Interviewer: The target is a bdelloid rotifer's proteasome activator complex subunit 4 C-terminal domain-containing protein, possibly just one domain of it: MTFIAGVLGLCAIVLSSPYDIPTHVPDALMLLCEHLDDPDLIQKSIKQCLSEFRRTHHDSWHEHRERFTQDQLTILADALVSHNYYI

The starting nanobody, numbered sequentially along its chain, is: QVQLVESGGGSVQAGGSLRLSCVASGDGFSDYAMGWFRQAPGKEREGVAALVSWLDVTYYADSVKGRFTVSLDNAKNTVYLQMNSLKPEDTALYYCAALKRVSRDWGREEYVDYWGQGTQVTVSA

In silico complex, binder last:
Amino acid sequence: MTFIAGVLGLCAIVLSSPYDIPTHVPDALMLLCEHLDDPDLIQKSIKQCLSEFRRTHHDSWHEHRERFTQDQLTILADALVSHNYYI
Amino acid sequence: QVQLVESGGGSVQAGGSLRLSCVASGDGFSDYAMGWFRQAPGKEREGVAALVSWLDVTYYADSVKGRFTVSLDNAKNTVYLQMNSLKPEDTALYYCAALKRVSRDWGREEYVDYWGQGTQVTVSA
Repeated sequence: MTFIAGVLGLCAIVLSSPYDIPTHVPDALMLLCEHLDDPDLIQKSIKQCLSEFRRTHHDSWHEHRERFTQDQLTILADALVSHNYYI
Repeated sequence: QVQLVESGGGSVQAGGSLRLSCVASGDGFSDYAMGWFRQAPGKEREGVAALVSWLDVTYYADSVKGRFTVSLDNAKNTVYLQMNSLKPEDTALYYCAALKRVSRDWGREEYVDYWGQGTQVTVSA
């Protein structure tokens, strides 16, 4: 069972540097992606965090993608695409 | 509603190249991964390539790796498939697709919400 406070803490880490990727951010993103199937409140919080991460890092992404392993990039891509279809 | 229009198909000899284009428009287009599928005569439609553009993550069928490149021009909302070193086995009807899911199994038709009309590619021996 995942508490919302833990999710909010990981989101704060992810969003702490809106135009950079600090050392802890890739791991925090991976933990958030593990919980996208959790109850609606947790899922919505994670989706909001990922949406904001995309917004602040989209234009400079070529500078940041070296901070991620190929496996992490694949997990992130799956998370961002596969979970856009809740109506 | 997402609308997809392919172009660039044609006939070419083995070893040649073609570039397919897919112009995308409509609401919600940016939420999809974009990809290409193909269907050869008598075969099931199979995934060829896919792209999650802002992450710059690409997927390719093993049969086309190193020969085909998928890319996106954001200014034109156009997805490209550059096909090099073409083989007769690449002969097929090629479809642009908007995928609601990518994963290890990215090339499954059930992941596609929108299809283009298809553009024919014919490779002569």

Designer: All structures and outcomes here come from computation, not from experiment.

Interviewer: The first step swaps the binder's Trp54→Ile in CDR2 and Ser103→Thr in CDR3. What happens?

Designer: The pair is predicted to improve binding and becomes the reference, the design to beat. Trp54 lies against the target's Arg54, His58, Trp61 and Leu80; the smaller isoleucine keeps only Leu80. Thr103 makes just glancing contact. Elsewhere, the binder's Tyr59 gains a hydrogen bond to the target's Thr74, and its Val102 backbone gains one to Asp78, though Val57 leaves Ala77. The nanobody may settle differently, but neither swap can be credited alone.

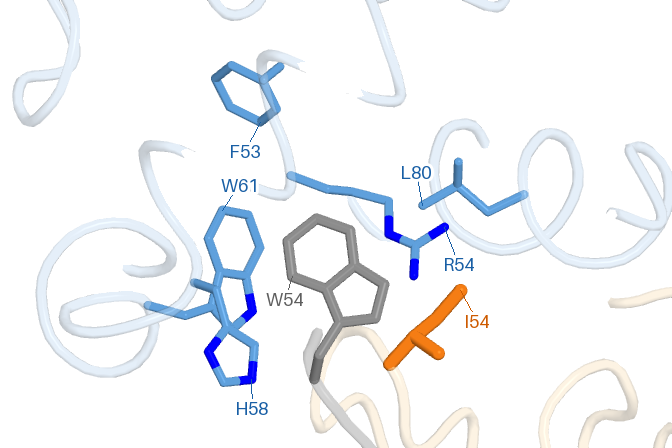
Trp54→Ile near the target's Arg54, His58, Trp61 and Leu80, with the old side chain gray, the new one orange and target residues blue. In every panel, a dashed line is a polar contact in that particular model; the discussion ignores those that don't recur across predictions.

Interviewer: What about Asp56→Trp in CDR2, with Val102→Lys and Thr103→Asn in CDR3?

Designer: They score far below the reference. The model cannot place the nanobody reliably, so the cause is uncertain. In the reference, Asp56 and Val102 hydrogen-bond through their backbones to the target's Arg65 and Asp78, respectively.

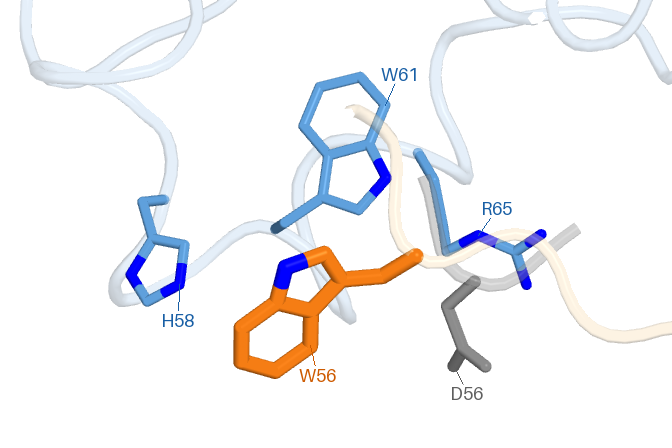
Asp56→Trp near the target's His58, Trp61 and Arg65.

Interviewer: And Asp56→Trp with its neighbor Leu55→Ile, plus Gly28→Met in CDR1?

Designer: The calculation disfavors them. Trp56 keeps the backbone bond to the target's Arg65, and position 28 stays off the interface. Ile55 retains Trp61, Leu76 and Ala77 but loses Leu80, perhaps filling this hydrophobic patch less well in this combination.

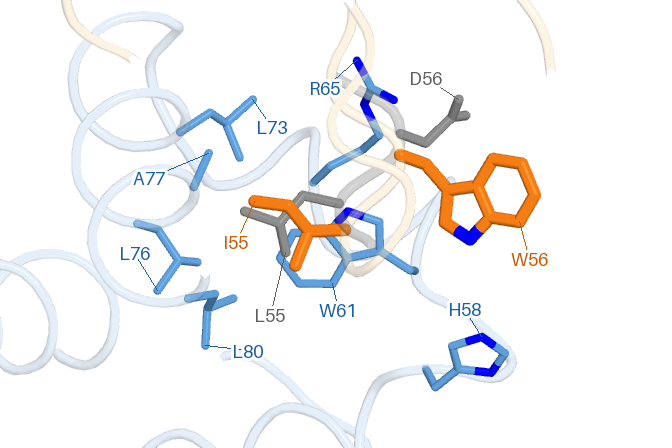
Leu55→Ile and Asp56→Trp near the target's Trp61, Arg65, Leu76, Ala77 and Leu80.

Interviewer: How do Thr58→Ile in CDR2 and Leu99→Phe in CDR3 fare?

Designer: They are predicted to impair binding severely, with no trustworthy placement. The original residues only graze the target's Gln70 and Val81, so their contacts don't explain it.

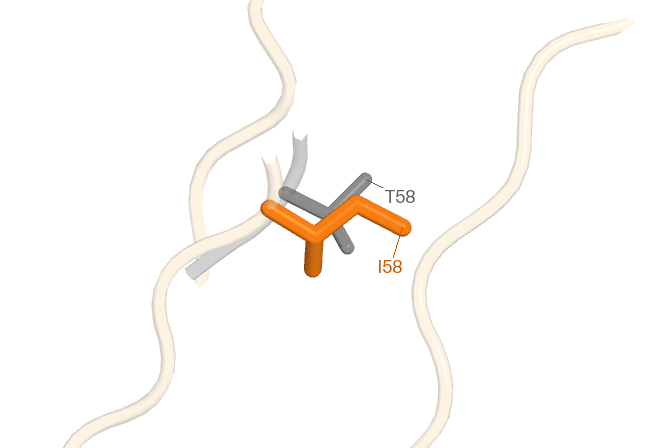
Thr58→Ile, with no target residue close enough to draw.

Interviewer: Next come Asp31→Thr in CDR1, and Arg101→Lys and Arg104→Tyr in CDR3.

Designer: This scores below the reference. Thr31 rests against the target's Asn84, and the binder's Val102 against Asp78. But lysine, though still positive, loses Arg101's salt bridge to Asp78, perhaps lacking arginine's reach and forked tip. Position 104 stays marginal, and the binder's Tyr59 loses its bond to Thr74.

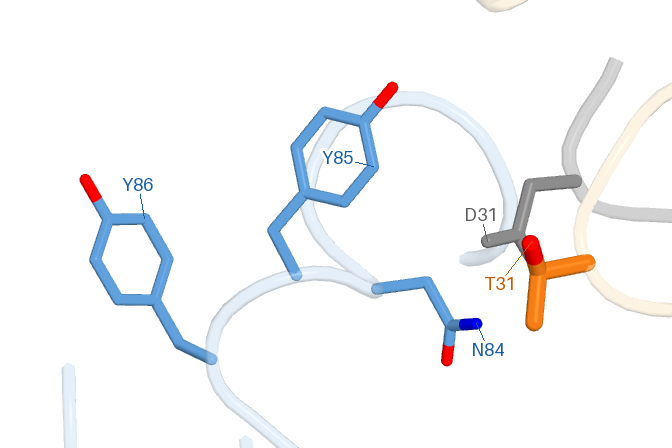
Asp31→Thr near the target's Asn84, Tyr85 and Tyr86.

Interviewer: What do Tyr32→Gly in CDR1 and Ile54→Leu do?

Designer: They score about level with the reference, which stays. Leu54 trades the target's Leu80 for Arg54. Glycine gives up a faint touch on Val81, while the binder's Ala33 now sits against that residue. These exchanges may cancel out.

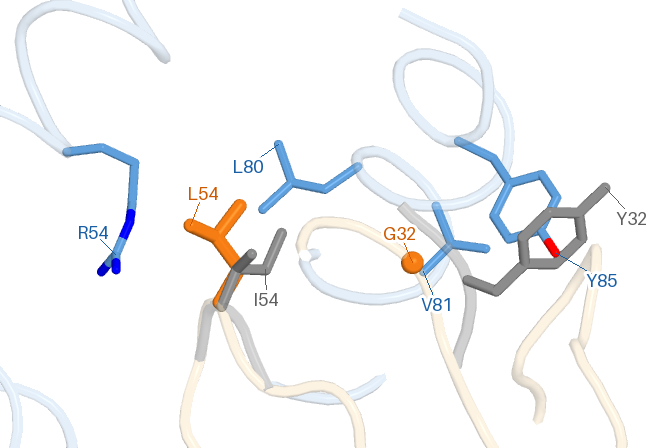
Ile54→Leu and Tyr32→Gly near the target's Arg54, Leu80 and Val81.

Interviewer: Then Asp31→Val and Ala33→His in CDR1, with Tyr59→Leu in CDR2?

Designer: The trio is disfavored. His33 adds a hydrogen bond to the target's Asp78 and joins the binder's Ile54 against Val81, while position 31 stays peripheral. Leucine, however, has no hydroxyl, and Tyr59's bond and close fit to Thr74 disappear. That loss may outweigh the gains.

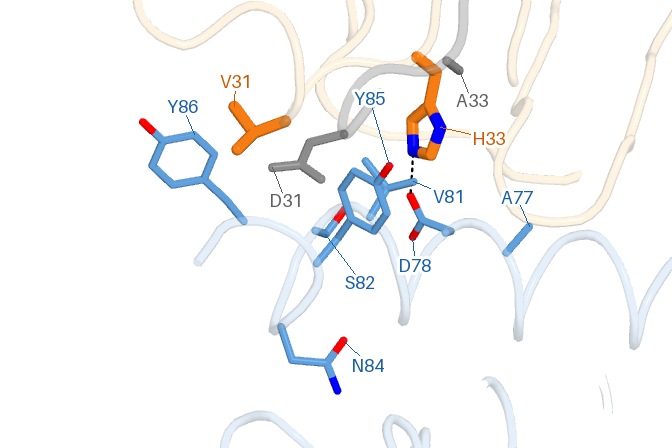
Ala33→His and Asp31→Val near the target's Asp78, Val81 and Asn84.

Interviewer: Suppose the step is just Thr103→Asn and Arg104→Tyr.

Designer: That is predicted to impair binding. Both positions only skim the target, before and after. The binder's Val102 gains contact with Ala77 and Asp78, but its Tyr59 again loses the bond to Thr74, suggesting that CDR3 swaps can disturb CDR2.

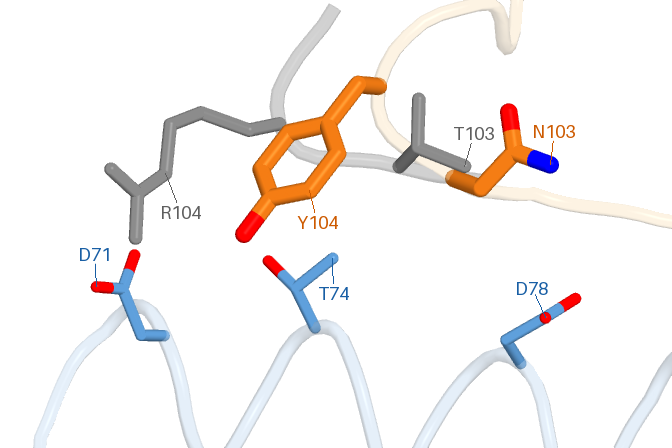
Arg104→Tyr and Thr103→Asn near the target's Asp71, Thr74 and Asp78.

Interviewer: How about the aromatics Leu55→Trp and Val102→Tyr?

Designer: The calculation strongly disfavors them and finds no reliable arrangement. Leu55 normally nestles among the target's Trp61, Leu76, Ala77 and Leu80, and Val102's backbone bonds to Asp78. Large rings may not fit at one or both sites.

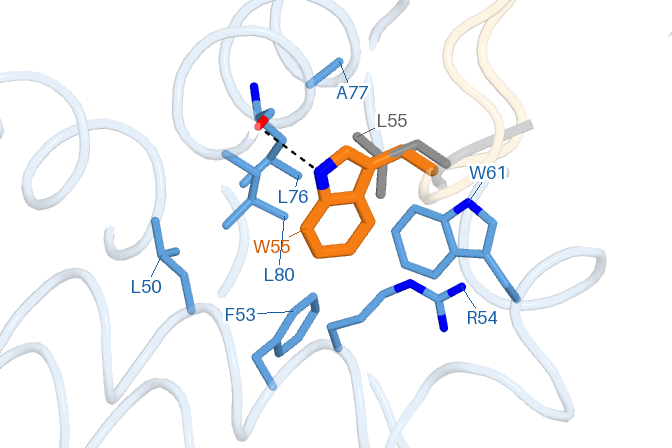
Leu55→Trp near the target's Trp61, Leu76, Ala77 and Leu80.

Interviewer: And Ile54→Met with Leu55→Ile?

Designer: Predicted binding is essentially unchanged, so the reference stands. Flexible Met54 reaches the target's Arg54 and Val81 as well as Leu80, and Ile55 keeps all of leucine's contacts this time. Medium-sized hydrophobic side chains seem tolerated here.

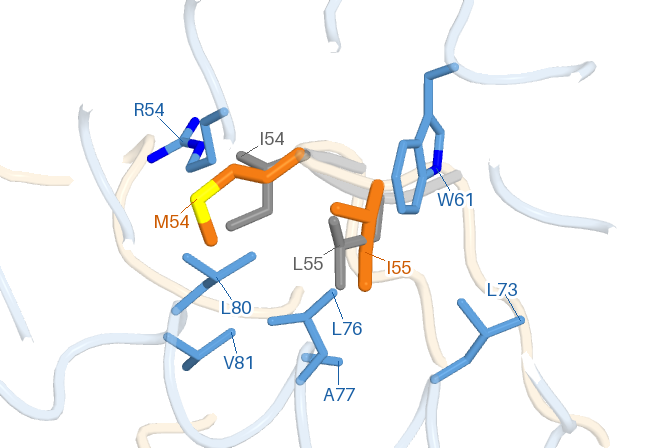
Leu55→Ile and Ile54→Met near the target's Arg54, Trp61, Leu80 and Val81.

Interviewer: What comes of Ser30→Pro in CDR1 and Val57→Asn in CDR2?

Designer: The calculation favors them, and both enter the reference. Val57 simply leans on the target's Leu73. Asparagine's amide, which can both donate and accept hydrogen bonds, engages Arg65 and the Leu73 backbone. That is the likelier cause, although Pro30, which like serine stays off the target, could help shape its loop.

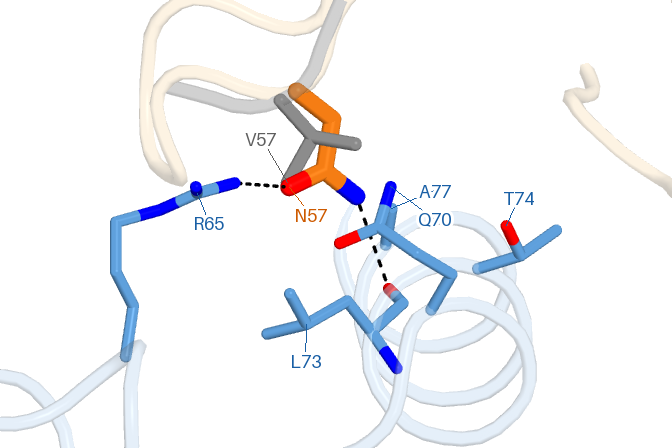
Val57→Asn near the target's Arg65, Leu73 and Thr74.

Interviewer: Now take Leu99→Phe, Thr103→Leu and Asp113→Ala, all in CDR3.

Designer: They score above the reference and are carried forward. Leu103 lies against the target's Asp78, which threonine only brushes, plausibly thanks to its longer side chain. Phe99 still just grazes Val81, and Ala113 gives up aspartate's hydrogen bond to Tyr85, so that bond seems dispensable. Phe99 evidently works in some combinations, casting suspicion on its earlier partner, Thr58→Ile.

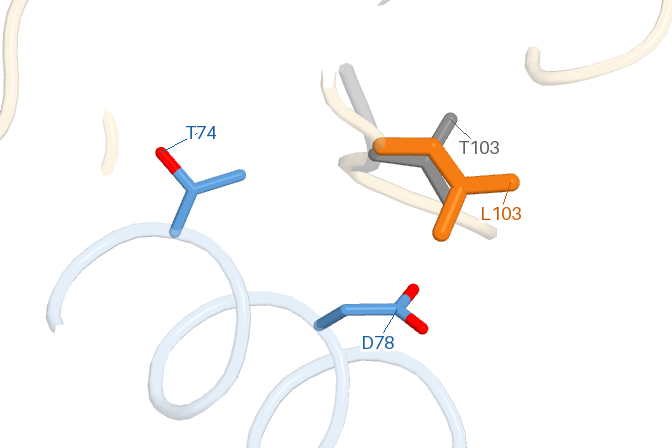
Thr103→Leu near the target's Thr74 and Asp78.

Interviewer: What about Phe29→Lys, Pro30→Asn and Tyr32→Ala in CDR1?

Designer: The calculation sees no real difference, and they are not kept. Positions 29 and 30 start without steady contacts; Lys29 now meets the target's Tyr86, and Asn30 brushes it. Ala32 loses tyrosine's light touch on Asn84. These edge contacts appear to matter little.

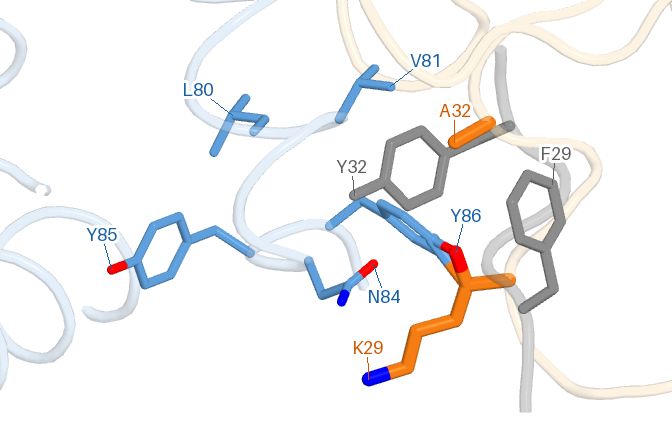
Tyr32→Ala and Phe29→Lys near the target's Asn84, Tyr85 and Tyr86.

Interviewer: And Tyr32→Val with Arg101→Lys?

Designer: Together they score far below the reference. Val32 gains hydrophobic contact with the target's Val81, but lysine again fails to bridge to Asp78. Since other replacements of Tyr32 appear in neutral steps, the lost salt bridge is the likelier cause.

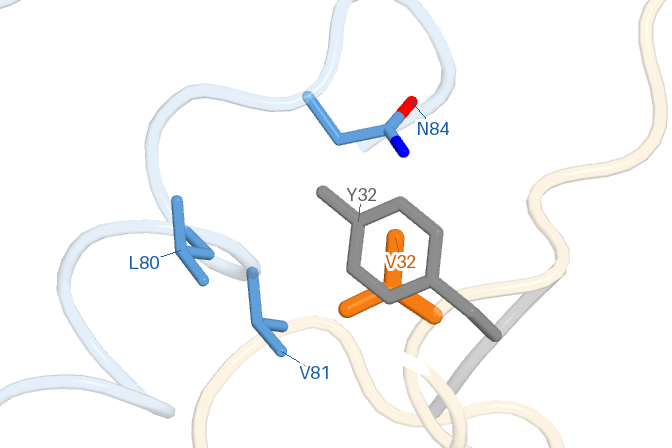
Tyr32→Val near the target's Leu80, Val81 and Asn84.

Interviewer: How does CDR3 take Arg101→Ser and Tyr114→Asp?

Designer: The predicted impairment is large. Short, neutral serine cannot form the salt bridge to the target's Asp78, and a second bridge in the reference, from the binder's Arg104 to Asp71, also goes. Asp114, unlike tyrosine, hydrogen-bonds to the target's Tyr85, which Ala113 now touches too, but apparently this cannot compensate.

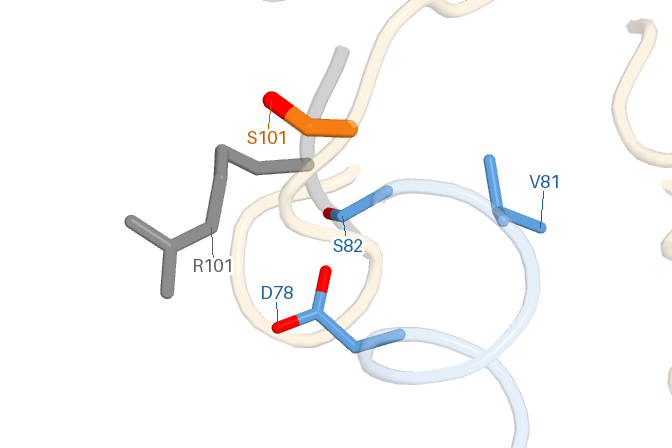
Arg101→Ser near the target's Asp78, Val81 and Ser82.

Interviewer: What happens with Pro30→Gly and Val102→Leu?

Designer: They are heavily disfavored, and the model cannot settle on a binding position. Val102 sits against the target's Val81 with its backbone bonded to Asp78, and longer leucine may crowd that spot. Glycine could also loosen CDR1, so the cause stays uncertain.

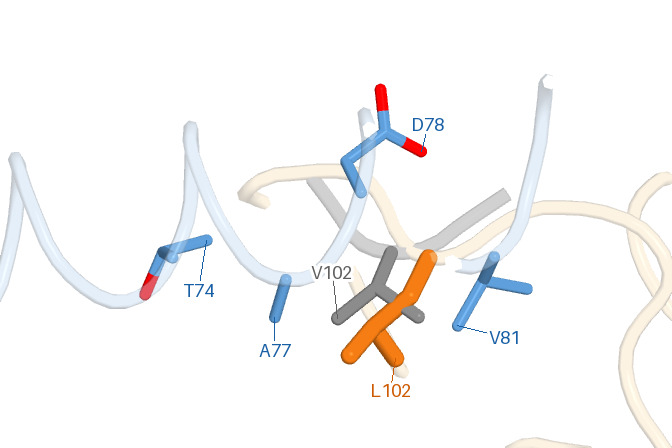
Val102→Leu near the target's Ala77, Asp78 and Val81.

Interviewer: Which design comes out best overall?

Designer: The one carrying Ser30→Pro, Trp54→Ile, Val57→Asn, Leu99→Phe, Ser103→Leu and Asp113→Ala. It scores far above the start, with moderate confidence in its predicted interface.

Its sequence is: QVQLVESGGGSVQAGGSLRLSCVASGDGFPDYAMGWFRQAPGKEREGVAALVSILDNTYYADSVKGRFTVSLDNAKNTVYLQMNSLKPEDTALYYCAAFKRVLRDWGREEYVAYWGQGTQVTVSA

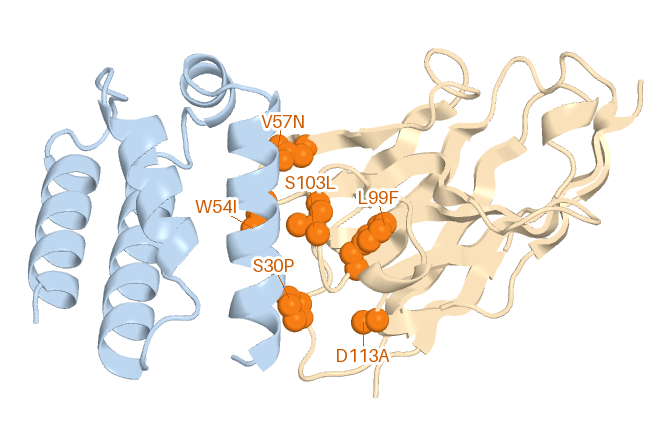
The final complex, with the target pale blue, the binder pale orange and side chains that differ from the start as orange spheres.

Interviewer: So what does this target want from a binder?

Designer: On its largely helical surface, the predictions favor medium-sized hydrophobic residues at binder positions 54 and 55, covering the target's Trp61, Leu76, Ala77 and Leu80. Beside these, they favor polar partners: Asn57 for the target's Arg65 and Leu73 backbone, and Tyr59 for Thr74. In CDR3, they favor Arg101 and Arg104 facing the acidic Asp78 and Asp71, compact Val102 against Val81, and Leu103 against Asp78.

They argue against replacing Arg101, enlarging Val102, putting tryptophan at 55 or 56, or breaking Tyr59's hydrogen bond, and extra CDR1 contacts bring no evident gain. Because the swaps always come in groups, each preference remains an inference.